Engineer: A histidine on a loop stands out in this binding site, next to a set of helices carrying polar and hydrophobic side chains. The target is an anti-sigma factor antagonist from Streptomyces, and the design is an 80-residue minibinder.

Target sequence: MNDIPREDRPNHLSVQPRVVDGVLVVTVEGEIDHDVKDLLNQALLSDDGAPPPRIVADLSGVTFMDSSGINVFVTTHRRVSGAQGWLRIAGAQESVVRLLQLVGIDEIIPCHRTVEEALNA

Starting design: SNFMTPKEKERKRLKDEVRDILLIQQEALLRLLEEMKDVAKEKGSKEAEKEIKEIEDAVIKVYHGLKQSLNSLIDKLIPN

Here is the predicted structure of the unmutated complex.
């Protein structure tokens, strides 16, 4: 129904899922907002490995995030925790860390400085 | 080490409950606002989008302040 022309689709977020030793690592670059929330959701749902689901969101290339990103990560956290997995955030820049702390989700979703640290936690 | 006094344990338990309850409520409101933003974008209403953004910011600020106030109360009720 809401079919916006292709040239209006946001190019400001790229996501690259890959599997590292049974862990889904989603590398995210750009800005996370309402226009791209479904793209990010889809990448975090691309884990077709064996349970439990284990996900690292690599946010090192993310320069902006609003409440749309909060909703995506909270929803993902609930899903993977319900399946006895985990979601960890890696490399979040200062502005993103401040938003996570303000909302309080950094207390339930572990934040690590690097992907390597998140994988080895 | 996880050595905590009984008072430290009780403060932590209550603060964890505050955090958990407020996160559930805040997330539910932000999710509803995301649905409203879908409607605003479909209608092409830039004014509604701006109003929704302002409400999103207010929700985040209100819940942060409420958490700070409740944690402060817990500290007063269960001092060292």

Analyst: Every structure and effect we discuss is a prediction, and none rests on a binding measurement. Each round substitutes residues in the binder and is compared with the working design, the best one so far.

Engineer: What comes of L to F at position 23 together with D to M at position 57?

Analyst: A predicted gain, and both are carried forward. On the binder's first helix, L23 lies against the target's V103 and I108, while F23 reaches V74, I105 and I108. On the second helix, D57 has no lasting contact, and M57 grazes the target's L102. Both put hydrophobic bulk near hydrophobic partners, but this round cannot divide the credit.

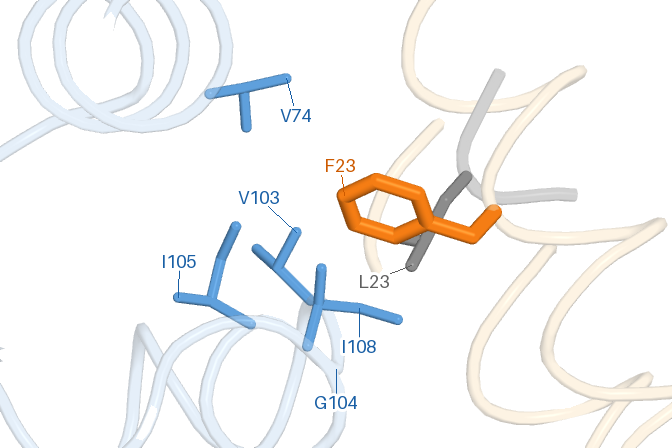
L to F at position 23, with the old side chain gray, the new one orange, and target V74, V103, G104, I105 and I108 blue. These views use one predicted model apiece and draw its polar contacts as dashes; the text goes by what most predictions agree on, which may be fewer bonds.

Engineer: And I to F at position 60?

Analyst: It is predicted to weaken binding, so I60 stays. From the second helix, isoleucine rests on the target's L102 and V103. Phenylalanine also reaches S67 and L99, but the binder's H64 loses its hydrogen bond to the backbone of target L102. The ring may be too bulky to let its neighbors settle.

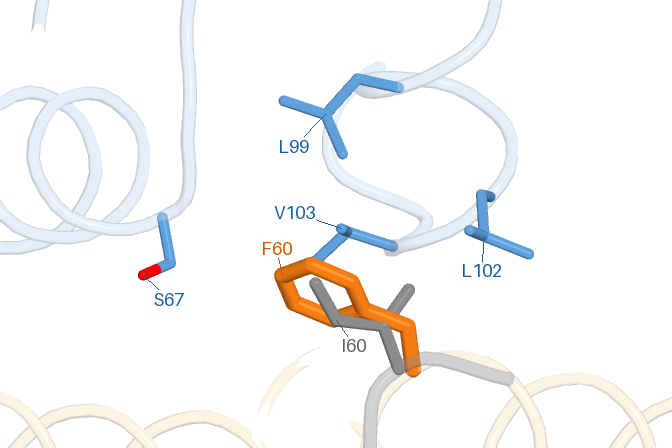
I to F at position 60, with target S67, L99, L102 and V103.

Engineer: What about E to K at position 34?

Analyst: A large predicted loss, and it is dropped. E34, on the first helix, forms a salt bridge with the target's K37 and hydrogen bonds with its S68 and N71. The lysine variant has no reliably modelled arrangement, so repulsion from target K37 is only a plausible inference.

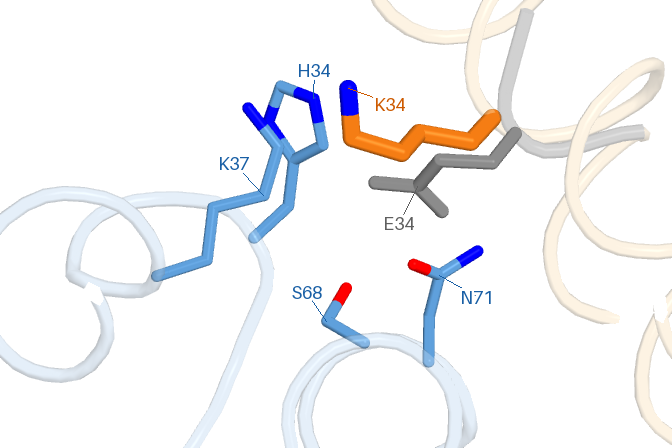
E to K at position 34, with target H34, K37, S68 and N71.

Engineer: How does E to F at position 27 fare?

Analyst: It is predicted to strengthen binding and joins the working design. E27, on the first helix, touches the target's V74 and pairs with its R78. F27 gives up that salt bridge but lies against N71, V74 and R78. Covering this surface with a ring seems to be worth more than the charge pair.

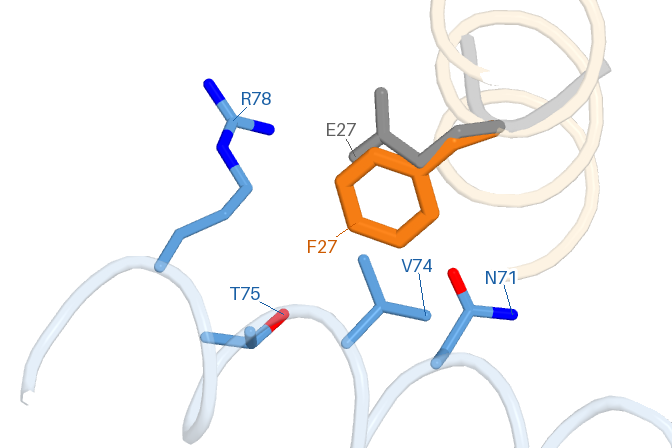
E to F at position 27, with target N71, V74, T75 and R78.

Engineer: And E to F at position 49?

Analyst: That brings a predicted gain and is kept. E49, on the second helix, has no settled partner, whereas F49 meets the target's H34, the loop histidine, whose flat ring suits an aromatic neighbor. The binder's K53 also picks up a salt bridge with target D66.

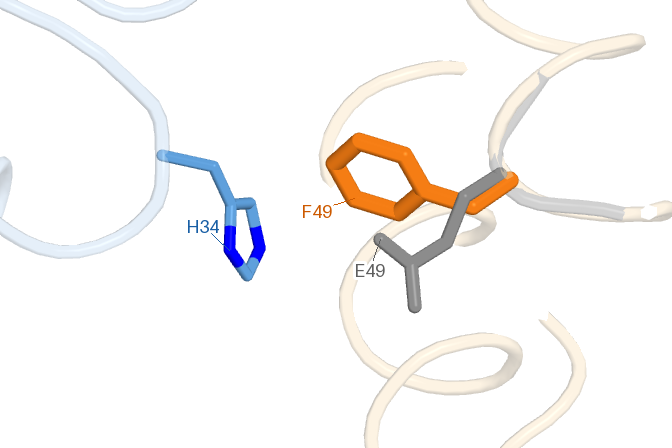
E to F at position 49, with target H34.

Engineer: What happens with F to L at position 23?

Analyst: Predicted binding is about the same, so F23 stays. Leucine keeps the target's I108 and trades V74 and I105 for G104. Either hydrophobic side chain appears to serve. That hints at a role for M57 in the first round, although its effect is never isolated.

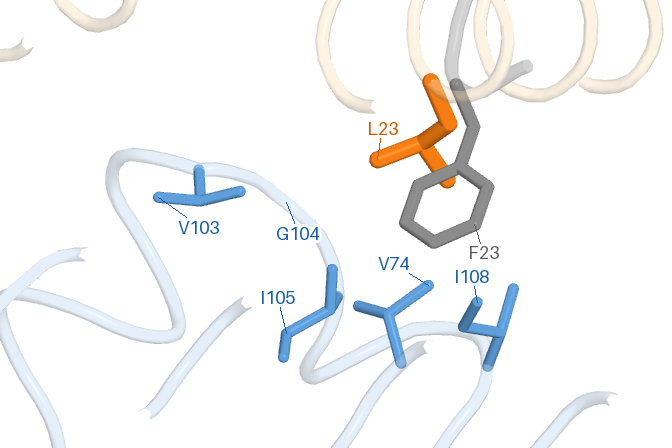
F to L at position 23, with target V74, V103, G104, I105 and I108.

Engineer: And F to N at position 49?

Analyst: The result is a predicted loss, and F49 remains. The small, polar asparagine does not hold the contact with target H34, and the bridge from binder K53 to target D66 goes too. With glutamate also ranking below phenylalanine, the ring contact looks useful.

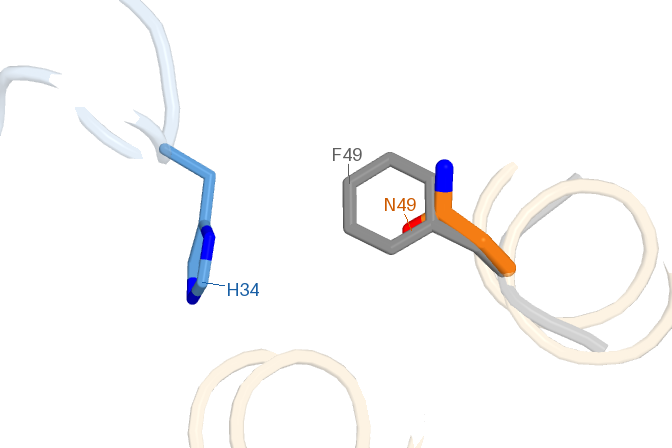
F to N at position 49, with target H34.

Engineer: What does K to E at position 41 do?

Analyst: It leaves predicted binding essentially unchanged, and K41 is retained. Both side chains reach from the first helix to the target's H34, but a salt bridge with target D35 becomes a meeting of like charges. The contacts do not explain why this is tolerated, though water may screen the charges.

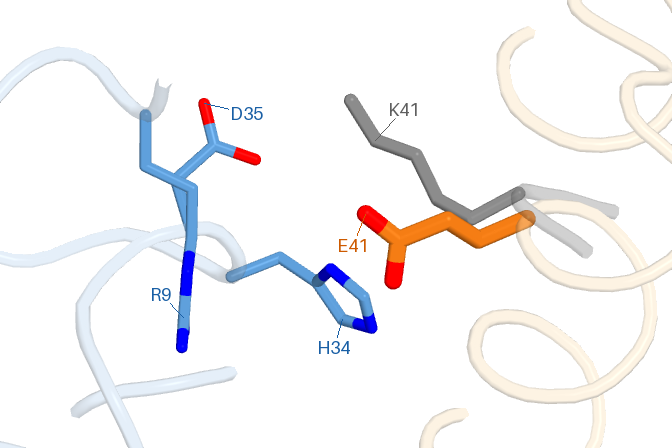
K to E at position 41, with target R9, H34 and D35.

Engineer: How about E to D at position 34?

Analyst: This is predicted to weaken binding and is set aside. Aspartate keeps the salt bridge to target K37 and the hydrogen bond to target S68, but loses glutamate's close fit against those residues and N71. It is one carbon shorter, which suggests that reach matters as well as charge.

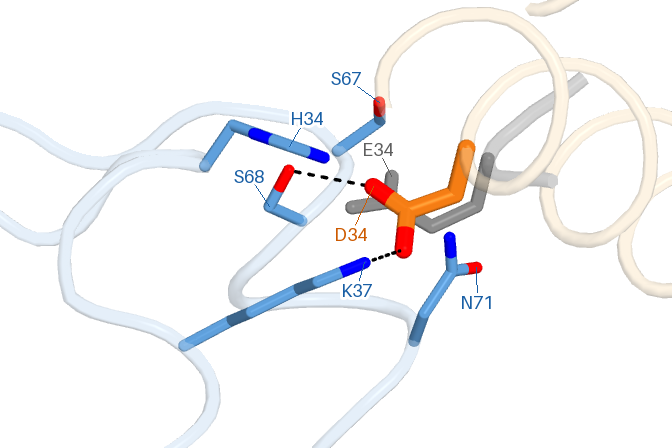
E to D at position 34, with target H34, K37, S67, S68 and N71.

Engineer: And E to N at position 34?

Analyst: The predicted loss is large, so E34 stays. Asparagine touches the target's K37 and hydrogen bonds to its H34, but the salt bridge and the bond to target S68 disappear. It is about the size of aspartate, so the missing charge probably adds to the cost of shortening.

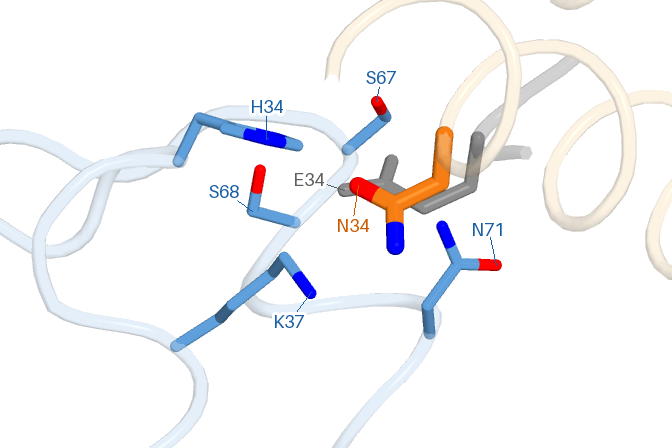
E to N at position 34, with target H34, K37, S67, S68 and N71.

Engineer: What follows from I to D at position 24?

Analyst: A predicted gain, and D24 enters the working design. I24, on the first helix, makes no persistent contact, while aspartate forms a salt bridge with the target's R78. That arginine lost its acidic partner when position 27 became phenylalanine, and D24 plausibly fills the role while the ring stays in place.

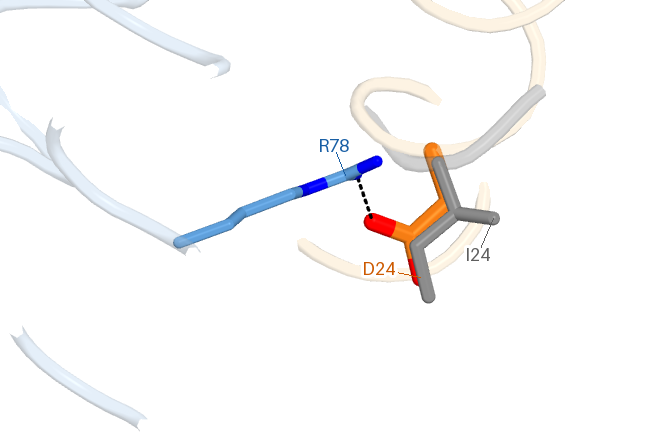
I to D at position 24, with target R78.

Engineer: And L to Q at position 30?

Analyst: Glutamine is predicted to weaken binding, so L30 is kept. The backbone at this first-helix position hydrogen bonds to target N71 in both versions, so the direct contacts do not explain the result. The binder's Q26 does lose its bond to the backbone of target V103, and a polar group may be costly to bury here.

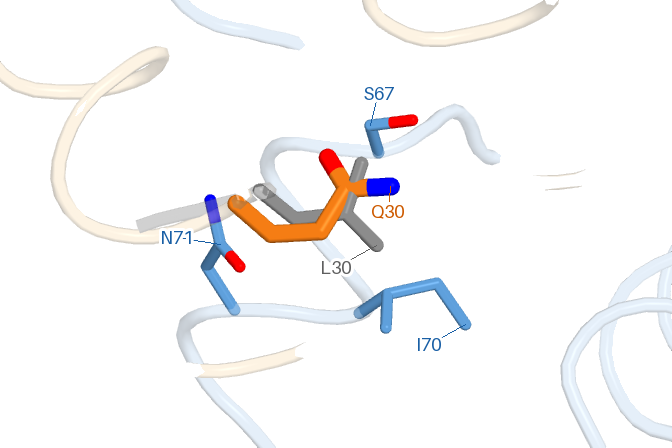
L to Q at position 30, with target S67, I70 and N71.

Engineer: What about K to R at position 37 of the binder?

Analyst: It gives a predicted loss and is not adopted. The lysine, on the first helix, leans on the target's H34 and hydrogen bonds to its S68. Arginine does the same, adding a salt bridge to target D66 and a hydrogen bond to target S67. These contacts do not account for the loss; fitting the larger group may carry a hidden cost.

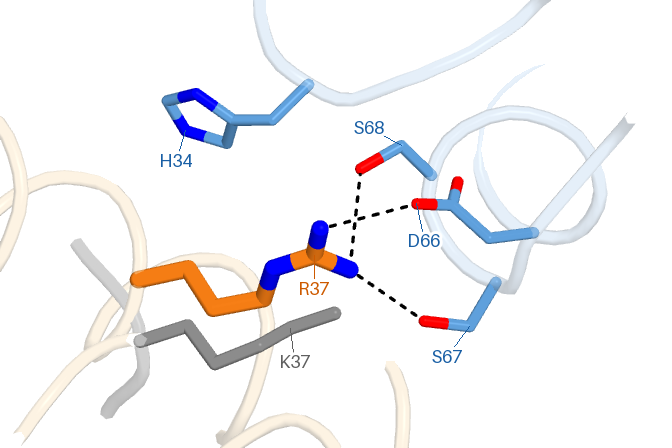
K to R at position 37, with target H34, D66, S67 and S68.

Engineer: With D24 now present, how does E to N at position 34 fare?

Analyst: Again there is a predicted loss, though a less severe one, and E34 remains. Asparagine bonds to the target's H34 and touches its N71, but lacks glutamate's links to target K37 and S68. The bond to histidine appears to be a poor replacement.

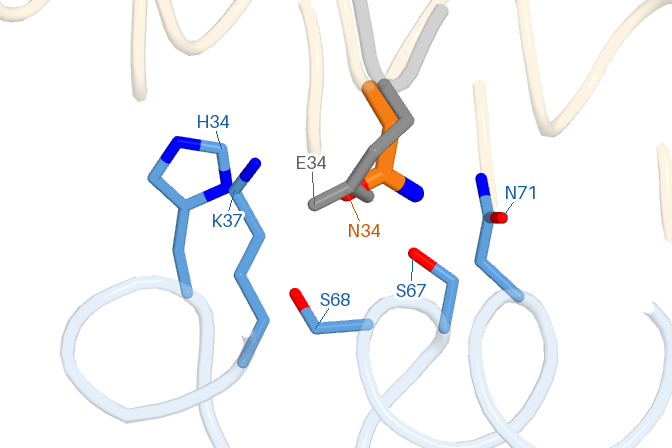
E to N at position 34, with target H34, K37, S67, S68 and N71.

Engineer: And D to M at position 20 with K to H at position 41?

Analyst: Together they make little difference to predicted binding, and neither is kept. On the first helix, D20 brushes the target's I108, while M20 finds no stable partner. H41 keeps target H34 and exchanges the bridge to target D35 for contact with target E7. The substitutions could each be neutral or could offset one another.

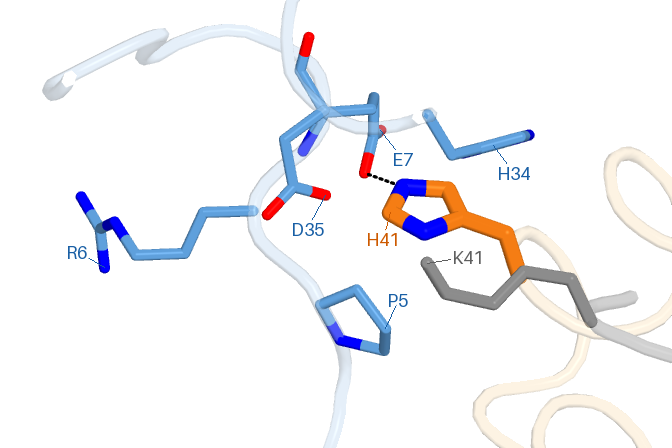
K to H at position 41, with target P5, R6, E7, H34 and D35.

Engineer: What does R to Q at position 31 do?

Analyst: Predicted binding holds level, so R31 stays. This first-helix arginine sits near the target's R78, another positive charge. Glutamine removes that pairing and only skims the target's N71, T75 and R78, which suggests that the repulsion costs little.

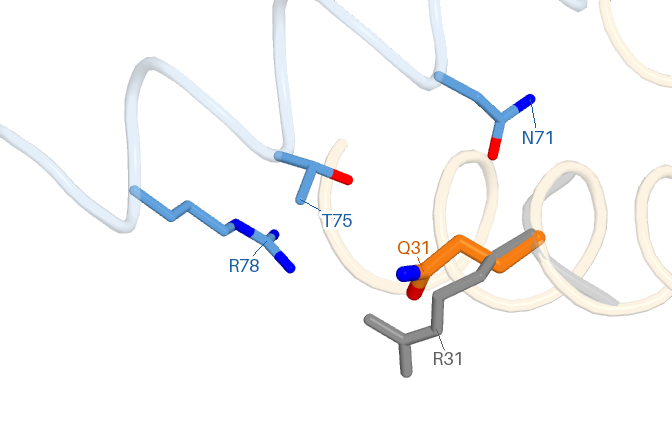
R to Q at position 31, with target N71, T75 and R78.

Engineer: And F to L at position 23 in the current working design?

Analyst: Once more no clear change is predicted, and F23 is retained. Leucine loses the target's V74 but still sits against I105 and I108, apparently covering enough of that hydrophobic patch.

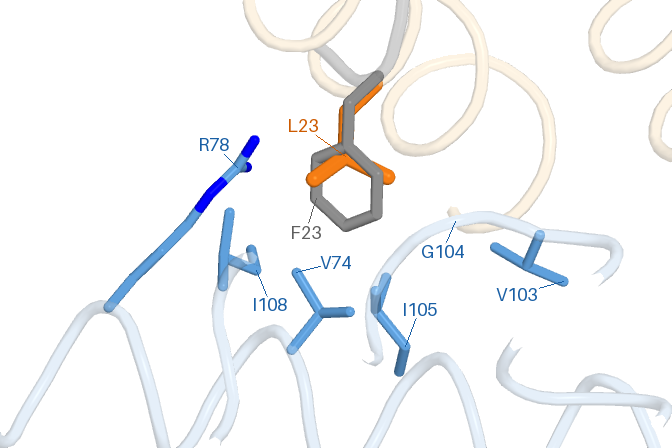
F to L at position 23, with target V74, R78, V103, G104, I105 and I108.

Engineer: How about E to A at position 34?

Analyst: It is predicted to weaken binding and is dropped. Alanine makes only glancing contact with the target's H34 and N71, and cannot supply glutamate's salt bridge to target K37 or hydrogen bond to target S68. The binder's K37 loses its own bond to that serine, so E34 may also help organize its surroundings.

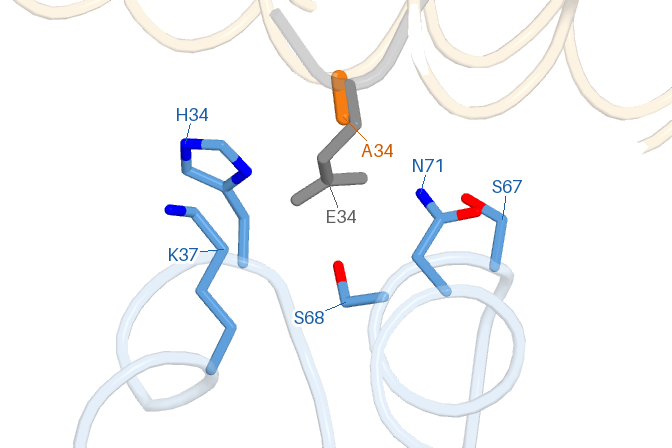
E to A at position 34, with target H34, K37, S67, S68 and N71.

Engineer: Which design comes out best overall?

Analyst: The working design carrying F23, D24, F27, F49 and M57. It shows a large predicted gain over the start, and its interface is modelled with confidence.

Final design: SNFMTPKEKERKRLKDEVRDILFDQQFALLRLLEEMKDVAKEKGSKEAFKEIKEIEMAVIKVYHGLKQSLNSLIDKLIPN

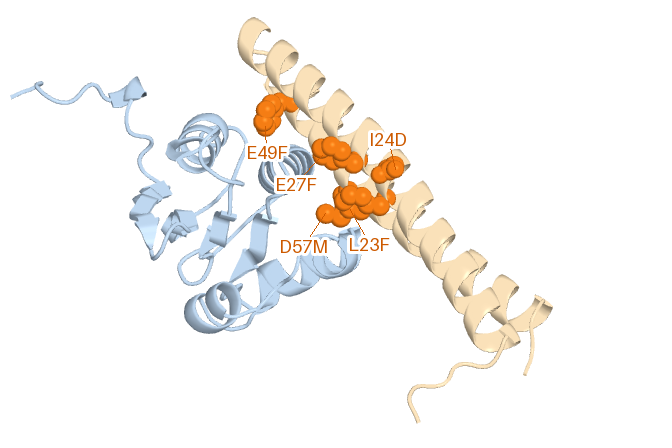
The whole final complex, with the target pale blue, the binder pale orange, and side chains that differ from the start as orange spheres.

Engineer: So what does this target want from a binder?

Analyst: The predictions favor glutamate at binder position 34, with both the charge and the length to engage the target's K37, S68 and N71. They favor an aromatic ring at 49 against target H34, another at 27 over target N71, V74 and R78, and an acid at 24 to pair with that arginine. The target's hydrophobic stretch from L102 to I108 is served by phenylalanine or leucine at 23 and isoleucine at 60, perhaps helped by methionine at 57. Charge at binder positions 31 and 41 seems to matter little.

They argue against shortening, neutralizing or reversing the charge of the binder's E34, and against polar replacements such as glutamine at 30 or asparagine at 49. They also disfavor phenylalanine at 60 and arginine at 37, where a larger side chain touches more of the target yet is predicted to weaken binding.